Biochemist: The target is a bacterial GIY-YIG domain-containing protein: MEYGGYTYILTNSRHTVLYIGVTANLAKRLYEHKNYLVPGFTAKYNMHKLVYYERHDRIEDAIRREKQLKGKTRKKKIDLIVSINPKWSDLSVQI

The starting antibody Fv, numbered sequentially along each chain, is: VH: QVQLVQSGAEVKKPGASVKVSCKASGYTFTSSYINWVRQAPGQGLEWMGDIDPNSGRTQYDKKFQGRVTMTRDTSISTAYMELSRLRSDDTAVYYCARVLSATLPFRAMDVWGQGTTVTVSS VL: DIQMTQSPSFLSASVGDRVTITCRASQGILLDLAWYQQKPEKAPKRLIYASLRLYSGVPSRFSGSGSGTEFTLTISSLQPEDFATYYCQQYYNNPWTFGQGTKLEIK

The predicted pose of the binder on its target:
Amino acid sequence: MEYGGYTYILTNSRHTVLYIGVTANLAKRLYEHKNYLVPGFTAKYNMHKLVYYERHDRIEDAIRREKQLKGKTRKKKIDLIVSINPKWSDLSVQI
Amino acid sequence: QVQLVQSGAEVKKPGASVKVSCKASGYTFTSSYINWVRQAPGQGLEWMGDIDPNSGRTQYDKKFQGRVTMTRDTSISTAYMELSRLRSDDTAVYYCARVLSATLPFRAMDVWGQGTTVTVSS
Amino acid sequence: DIQMTQSPSFLSASVGDRVTITCRASQGILLDLAWYQQKPEKAPKRLIYASLRLYSGVPSRFSGSGSGTEFTLTISSLQPEDFATYYCQQYYNNPWTFGQGTKLEIK
């Protein structure tokens, strides 16, 4: 049984926009994004490609990390992505 | 340096119980999970369950539910795995292993104990 | 339960060869895959976590790749000390499960 939380990064197909999110249930949240069930920025710009994630044992740590990442430059966000996903693959395939 | 040291080999009869210890050193014992994995002779690795040493919460593979108990004593940085109602097919090497929780992507078992051979003979 | 299937189960190669071992998950597991090396009568030894990240002290000839359901371990130039059994393992969902292993022999 999974608990805690995830901090994650979505992007569009061209990798031009980065969205930072946090959730207790990554699979459910990604389903919601891909089916346009989360109104706002990601739905408007078709940002459904999962390119980065972190798991934290406590949701509070995931929330703190999300705020931290939102404050980073685009270059620093890209460095994080490339550190685990250099090919920019959609990590959510067949979840 | 991070280390997990397990108790010595055991020989048991069917129907008995065995309790294997796993003493941690070189890190804060309550900051990481301890997992138990076994390996029958000539076979692959089989996950049995884990314990969060901080809370004492456990998760078991359902095939061991009802026979396995995982505990810990935080005062001596030691985890325990007890398997009851032993059968000959419980003959295996039993390993403890640390899973490090971090702010970066979740990590697998990064430090393993040396293993404890348990032989169940009729 | 998530089933992990390794291919091949048995592999024979020469020193200096490039070796690739594959691991397939029965459902998507993101990057939550580790590789371990185990020599006879020894505990498993960490190699790779998060599909592609080497643990400190692991020789650079080892590399990992893949996400979702298909993963690979590559040894770029096989050395005599790489003769071992290799296991993949998912840590996405309980129970955490291992592949059946790939026994690598040196010709």

All the structures and binding effects here are computed, and only experiments could confirm them.

Does the VL Y91W variant retain, exceed or fall short of the binding of the starting design?

Structural biologist: It is predicted to fall far short. VL Tyr91, in CDR-L3, only grazes target Arg55, yet with tryptophan there the antibody has no reliable modelled placement. So faint a contact doesn't explain the loss, though the larger ring may disturb neighbouring loops. The starting sequence remains the working design.

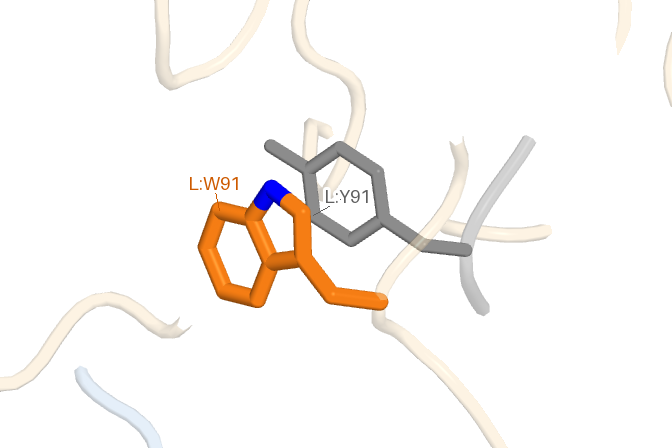
VL Y91W, with the old side chain gray and the new one orange; target residues, blue in the close-ups, are too distant to be drawn here. Only one of the repeated predictions is pictured each time, with dashes for its possible hydrogen bonds; the text counts only contacts that most of the models share.

Biochemist: Would one anticipate the VH L104S variant binding less well?

Structural biologist: No, one would anticipate far better binding. VH Leu104, in CDR-H3, merely brushes target Glu54, Arg55 and Arg65. Serine makes a backbone-to-backbone hydrogen bond with target Arg55, and neighbouring VH Thr103 now rests against target Glu54. Since the bond uses main-chain atoms, I infer that the small side chain lets the loop settle against the target strand. VH L104S joins the working design.

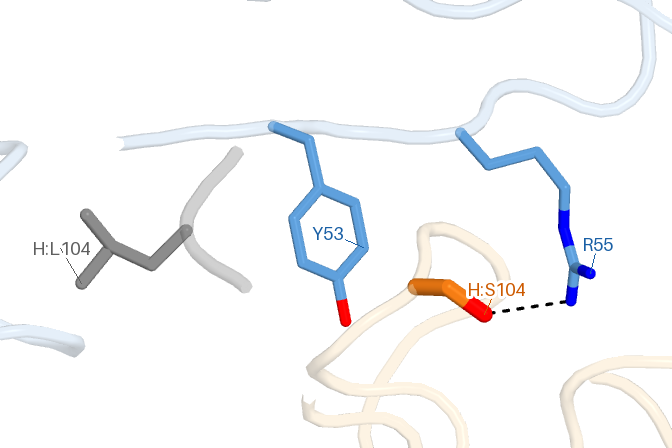
VH L104S beside target Tyr53 and Arg55, with the old binder laid onto the new pose.

Biochemist: What impact does VH S104D have on binding strength?

Structural biologist: Predicted binding strength drops sharply. Where serine allowed the backbone bond to target Arg55, aspartate leaves no convincing bound arrangement. An acid near an arginine sounds attractive, but a carboxylate is bulkier than a hydroxyl and costly to strip of water, which may matter this close to the strand.

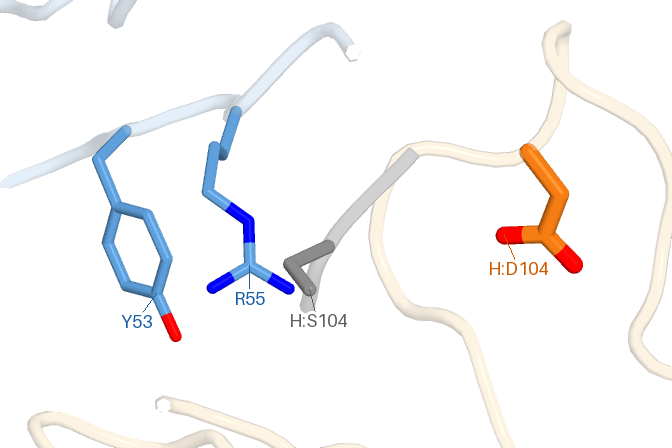
VH S104D beside target Tyr53 and Arg55, with the variant laid onto the earlier design's pose.

Biochemist: In your opinion, does VH P105L push affinity up or down?

Structural biologist: Far down, by prediction. VH Pro105 in CDR-H3 lies against target Tyr53 and Ile84, and the leucine variant cannot be placed with confidence. Leucine is also hydrophobic, so proline's compact ring or its restraint on the backbone is probably what counts.

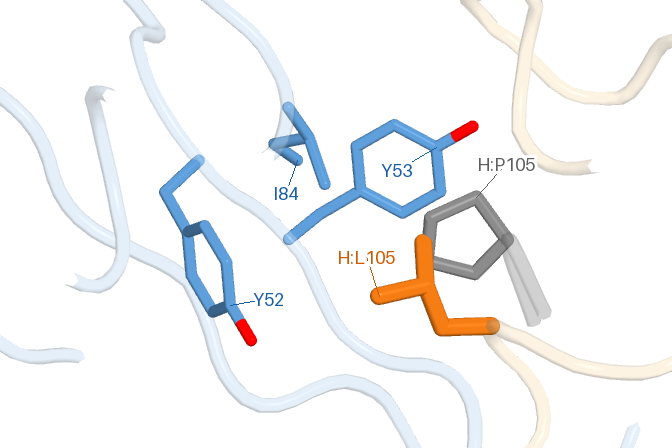
VH P105L with target Tyr52, Tyr53 and Ile84.

Biochemist: Does VH F106G match, exceed or fall short of the working design?

Structural biologist: Its computed binding falls far short. The ring of VH Phe106, also in CDR-H3, sits on target Ile84, whereas glycine keeps no consistent contact. VH Thr103 also loses its packing against target Glu54, suggesting that removing the ring both gives up a hydrophobic contact and loosens the loop.

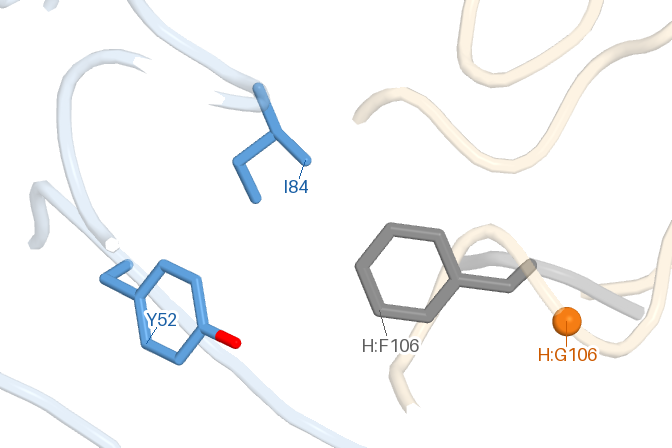
VH F106G with target Tyr52 and Ile84.

Biochemist: Would you expect weaker binding from VH S104N?

Structural biologist: Yes, much weaker binding is expected. The arrangement with VH Ser104 bonded to the backbone of target Arg55 gives way to an uncertain one. Asparagine is neutral, so charge alone cannot account for this position. Leucine, aspartate and asparagine are all larger than serine and branch at the same carbon, which points to limited room.

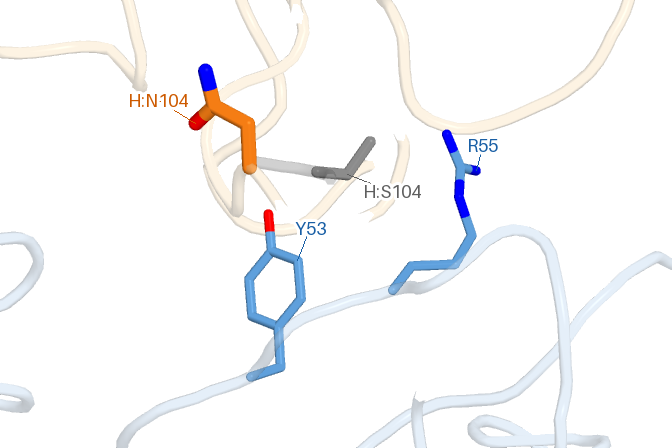
VH S104N beside target Tyr53 and Arg55, with the variant laid onto the earlier design's pose.

Biochemist: Identify the impact of VL L31I on binding strength.

Structural biologist: Modelled binding strength decreases. VL Leu31, in CDR-L1, hydrogen-bonds through its backbone to target Tyr53 and nestles among target Tyr53, Ile84 and Leu91. Isoleucine keeps all of that, so these contacts don't explain the decline. Its branch nearer the backbone may fit less comfortably, and VH Arg57 now approaches target Arg58, a possible source of repulsion.

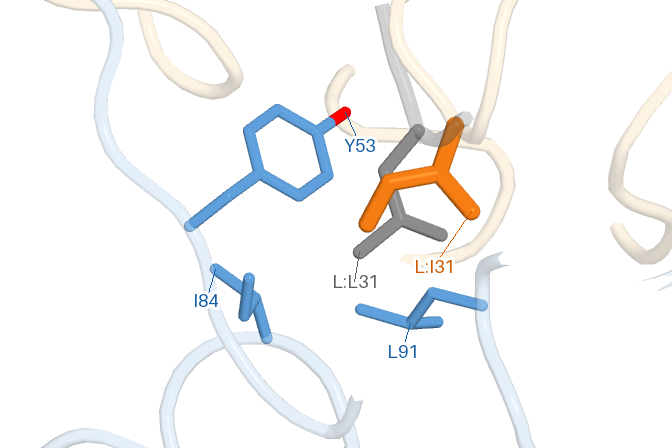
VL L31I with target Tyr53, Ile84 and Leu91.

Biochemist: Which way do you think VH F106T moves affinity?

Structural biologist: Steeply down, in the prediction. Like glycine, threonine fails to keep phenylalanine's hold on target Ile84, and the contact between VH Thr103 and target Glu54 disappears again. Glycine's flexibility is therefore unlikely to be the whole story; the position seems to need a large nonpolar side chain.

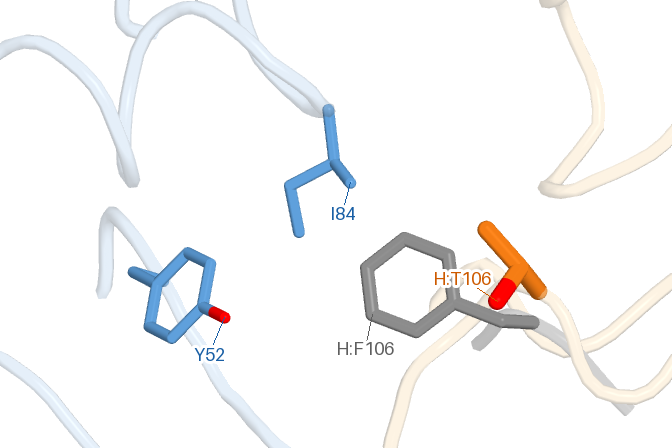
VH F106T with target Tyr52 and Ile84.

Biochemist: Determine whether VH R107L retains, exceeds or falls short of the working design's binding.

Structural biologist: It falls short by a wide predicted margin. VH Arg107 in CDR-H3 forms a salt bridge with target Asp57, while also lying near the positive target Arg55. With leucine, no dependable complex emerges. The salt bridge is plausibly worth more than any relief from the nearby like charge.

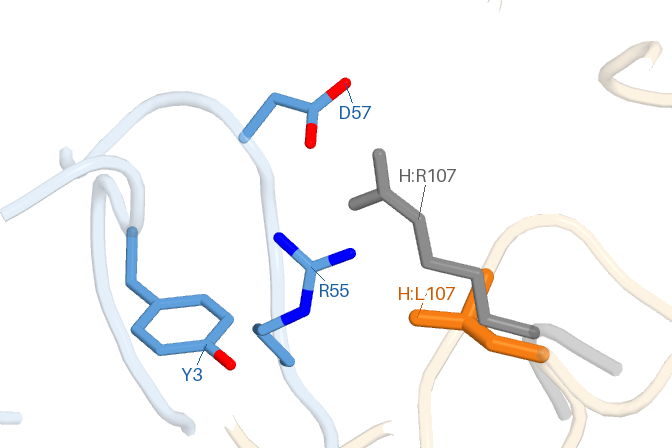
VH R107L with target Tyr3, Arg55 and Asp57.

Biochemist: Should one anticipate that VH P105M binds less well?

Structural biologist: Yes, far weaker binding is anticipated. Proline's fit against target Tyr53 and Ile84 is replaced by no well-defined binding mode. Methionine is more adaptable than leucine and still cannot stand in, which supports the idea that proline shapes the loop.

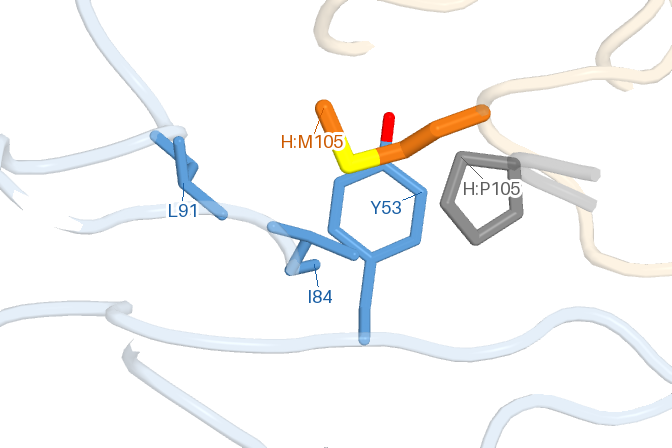
VH P105M with target Tyr53, Ile84 and Leu91.

Biochemist: How does VL L30F affect binding strength?

Structural biologist: It greatly reduces the computed strength. VL Leu30 in CDR-L1 touches target Tyr53 and Ile95. Phenylalanine keeps those and also reaches the target's Leu26, Leu30, Leu50 and Leu91, but touching more need not mean fitting better. The ring may crowd this hydrophobic patch, and VH Arg57 again comes near target Arg58, though neither is established as the cause.

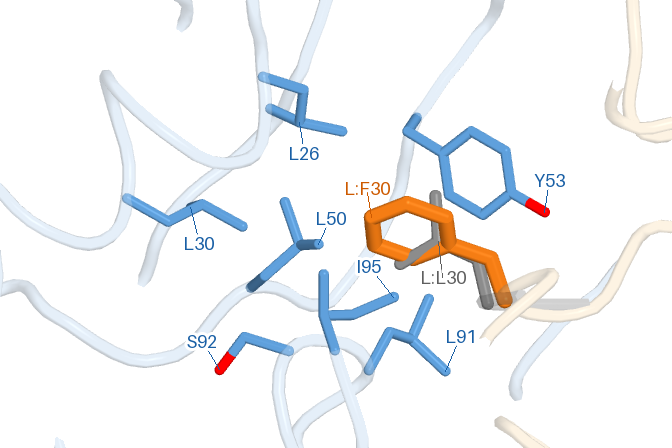
VL L30F with target Leu26, Leu30, Leu50, Tyr53, Leu91, Ser92 and Ile95.

Biochemist: What is your view of VH F106P: affinity up or down?

Structural biologist: Predicted affinity goes a long way down. Phenylalanine covered target Ile84, while the proline variant finds no trustworthy position on the target. It removes the aromatic ring and constrains the backbone right after VH Pro105, and either change could hurt.

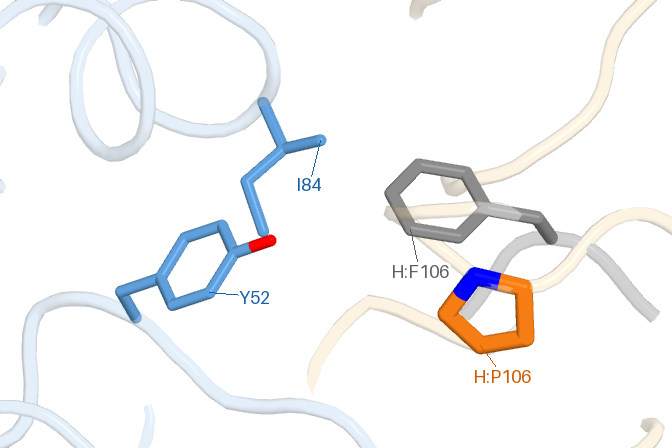
VH F106P beside target Tyr52 and Ile84, with the variant laid onto the earlier design's pose.

Biochemist: Does VL R53P keep, surpass or fall below the binding of the working design?

Structural biologist: It is predicted to fall far below. VL Arg53, in CDR-L2, donates a hydrogen bond to the backbone of target Ser83. With proline, the whole docking becomes uncertain. The missing bond could be responsible, or proline could distort the loop next to VL Leu52, which meets target Ile84.

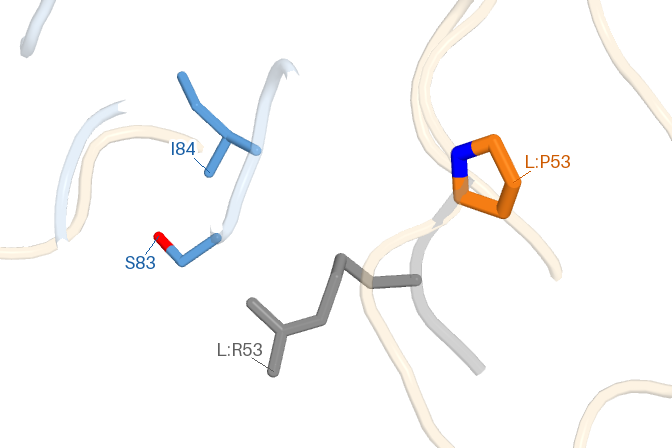
VL R53P with target Ser83 and Ile84.

Biochemist: Would one anticipate weaker binding from VL R53K?

Structural biologist: No, much stronger binding is predicted. Lysine gives up arginine's hydrogen bond and only skims target Ser83, so the contacts don't account for the gain. That bond does appear dispensable, which suggests that proline's trouble lies in backbone geometry or the lost positive charge. The working design now carries VL R53K along with VH L104S.

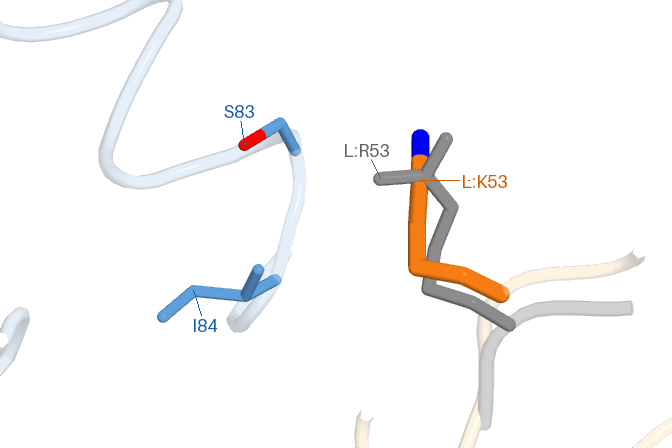
VL R53K with target Ser83 and Ile84.

Biochemist: What does VH D52N do to binding strength?

Structural biologist: Predicted binding strength decreases. Neither aspartate nor asparagine at this CDR-H2 position holds a lasting contact with the target, so the interface offers no direct explanation. The negative charge might help organize the antibody's own loops.

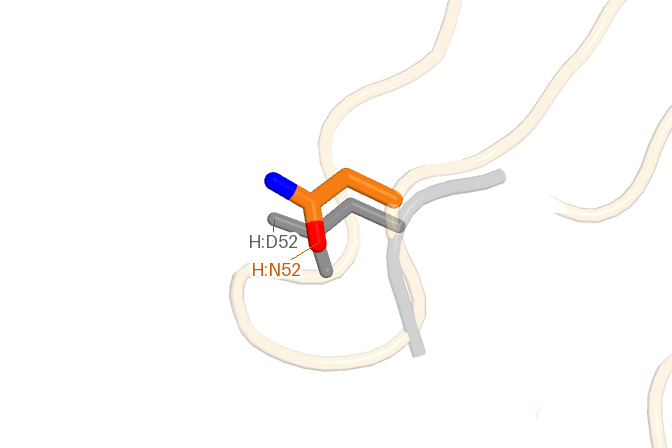
VH D52N, with no target residue near enough to be drawn.

Biochemist: With VL Lys53 in place, would you say VH F106G pushes affinity up or down?

Structural biologist: Down, and the computed loss is again large. Phenylalanine's contact with target Ile84 goes, glycine supplies nothing stable, and VH Thr103 comes away from target Glu54. This time the antibody also shifts on the target. The lysine apparently does not make the ring expendable.

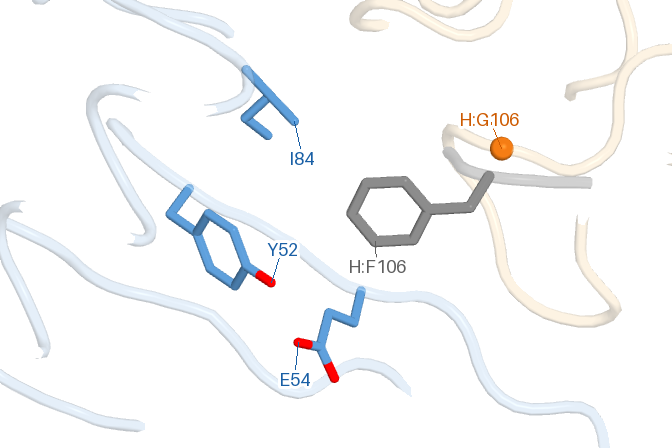
VH F106G with target Tyr52, Glu54 and Ile84.

Biochemist: Does VL D32E retain, exceed or fall short of the working design's binding?

Structural biologist: It falls far short in the prediction. VL Asp32, in CDR-L1, hydrogen-bonds to target Tyr53 and lies against it. Glutamate does the same and adds a salt bridge to target Arg55, while the backbone of VL Tyr92 gains a hydrogen bond to that arginine. These apparent gains leave the result unexplained, although accommodating the longer side chain may introduce strain.

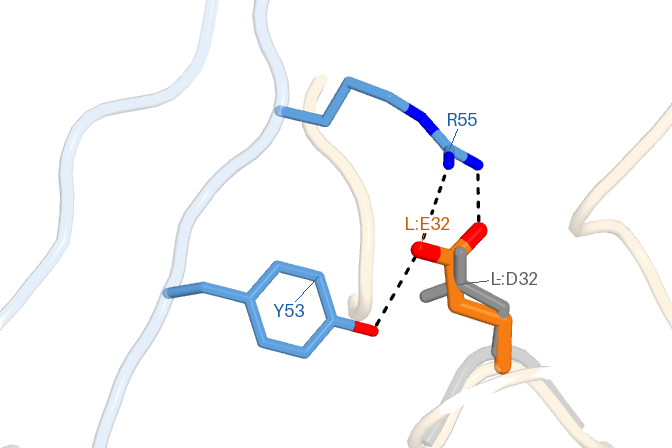
VL D32E with target Tyr53 and Arg55.

Biochemist: Which design ranks best overall?

Structural biologist: The one carrying VH L104S + VL R53K, which has a confidently modelled interface and is predicted to bind far better than the start. Its sequence is: VH: QVQLVQSGAEVKKPGASVKVSCKASGYTFTSSYINWVRQAPGQGLEWMGDIDPNSGRTQYDKKFQGRVTMTRDTSISTAYMELSRLRSDDTAVYYCARVLSATSPFRAMDVWGQGTTVTVSS VL: DIQMTQSPSFLSASVGDRVTITCRASQGILLDLAWYQQKPEKAPKRLIYASLKLYSGVPSRFSGSGSGTEFTLTISSLQPEDFATYYCQQYYNNPWTFGQGTKLEIK

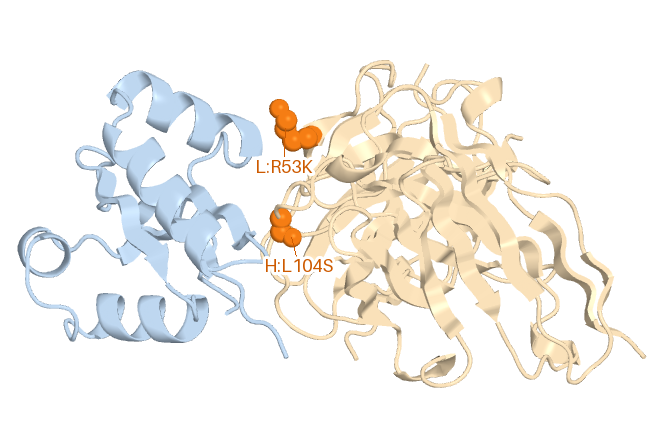
The whole final complex, with the target pale blue, the binder pale orange, and the side chains of VH L104S + VL R53K as orange spheres.

Biochemist: What does this target want from a binder?

Structural biologist: The predictions favor close hydrophobic cover of target Tyr53 and Ile84, alongside polar contacts running from target Tyr53 to Asp57. In CDR-H3, that means a small serine at VH 104, whose backbone bonds to target Arg55, with VH Thr103 against target Glu54 and His56. It also means a rigid proline at VH 105 and a large nonpolar ring at VH 106. Target Asp57 takes a salt bridge from VH Arg107 and a hydrogen bond from VH Tyr33.

In VL, they favor Leu30 and Leu31 over the patch formed by target Tyr53, Ile84, Leu91 and Ile95, and the short VL Asp32 bonded to target Tyr53. VL Leu52 adds cover on target Ile84, and framework VL Thr69 hydrogen-bonds to target Gln94, though no variant tests those positions. Lysine is preferred at VL 53, and VL Tyr91 and VH Asp52 are worth keeping despite little or no direct contact.

They disfavor larger side chains at VH 104, VL 30, VL 32 and VL 91, isoleucine at VL 31, and proline at VH 106 or VL 53. The same goes for surrendering VH Pro105, the ring of VH Phe106 or the charge of VH Arg107. On this surface, the predictions reward side chains of suitable size and shape more than added contacts.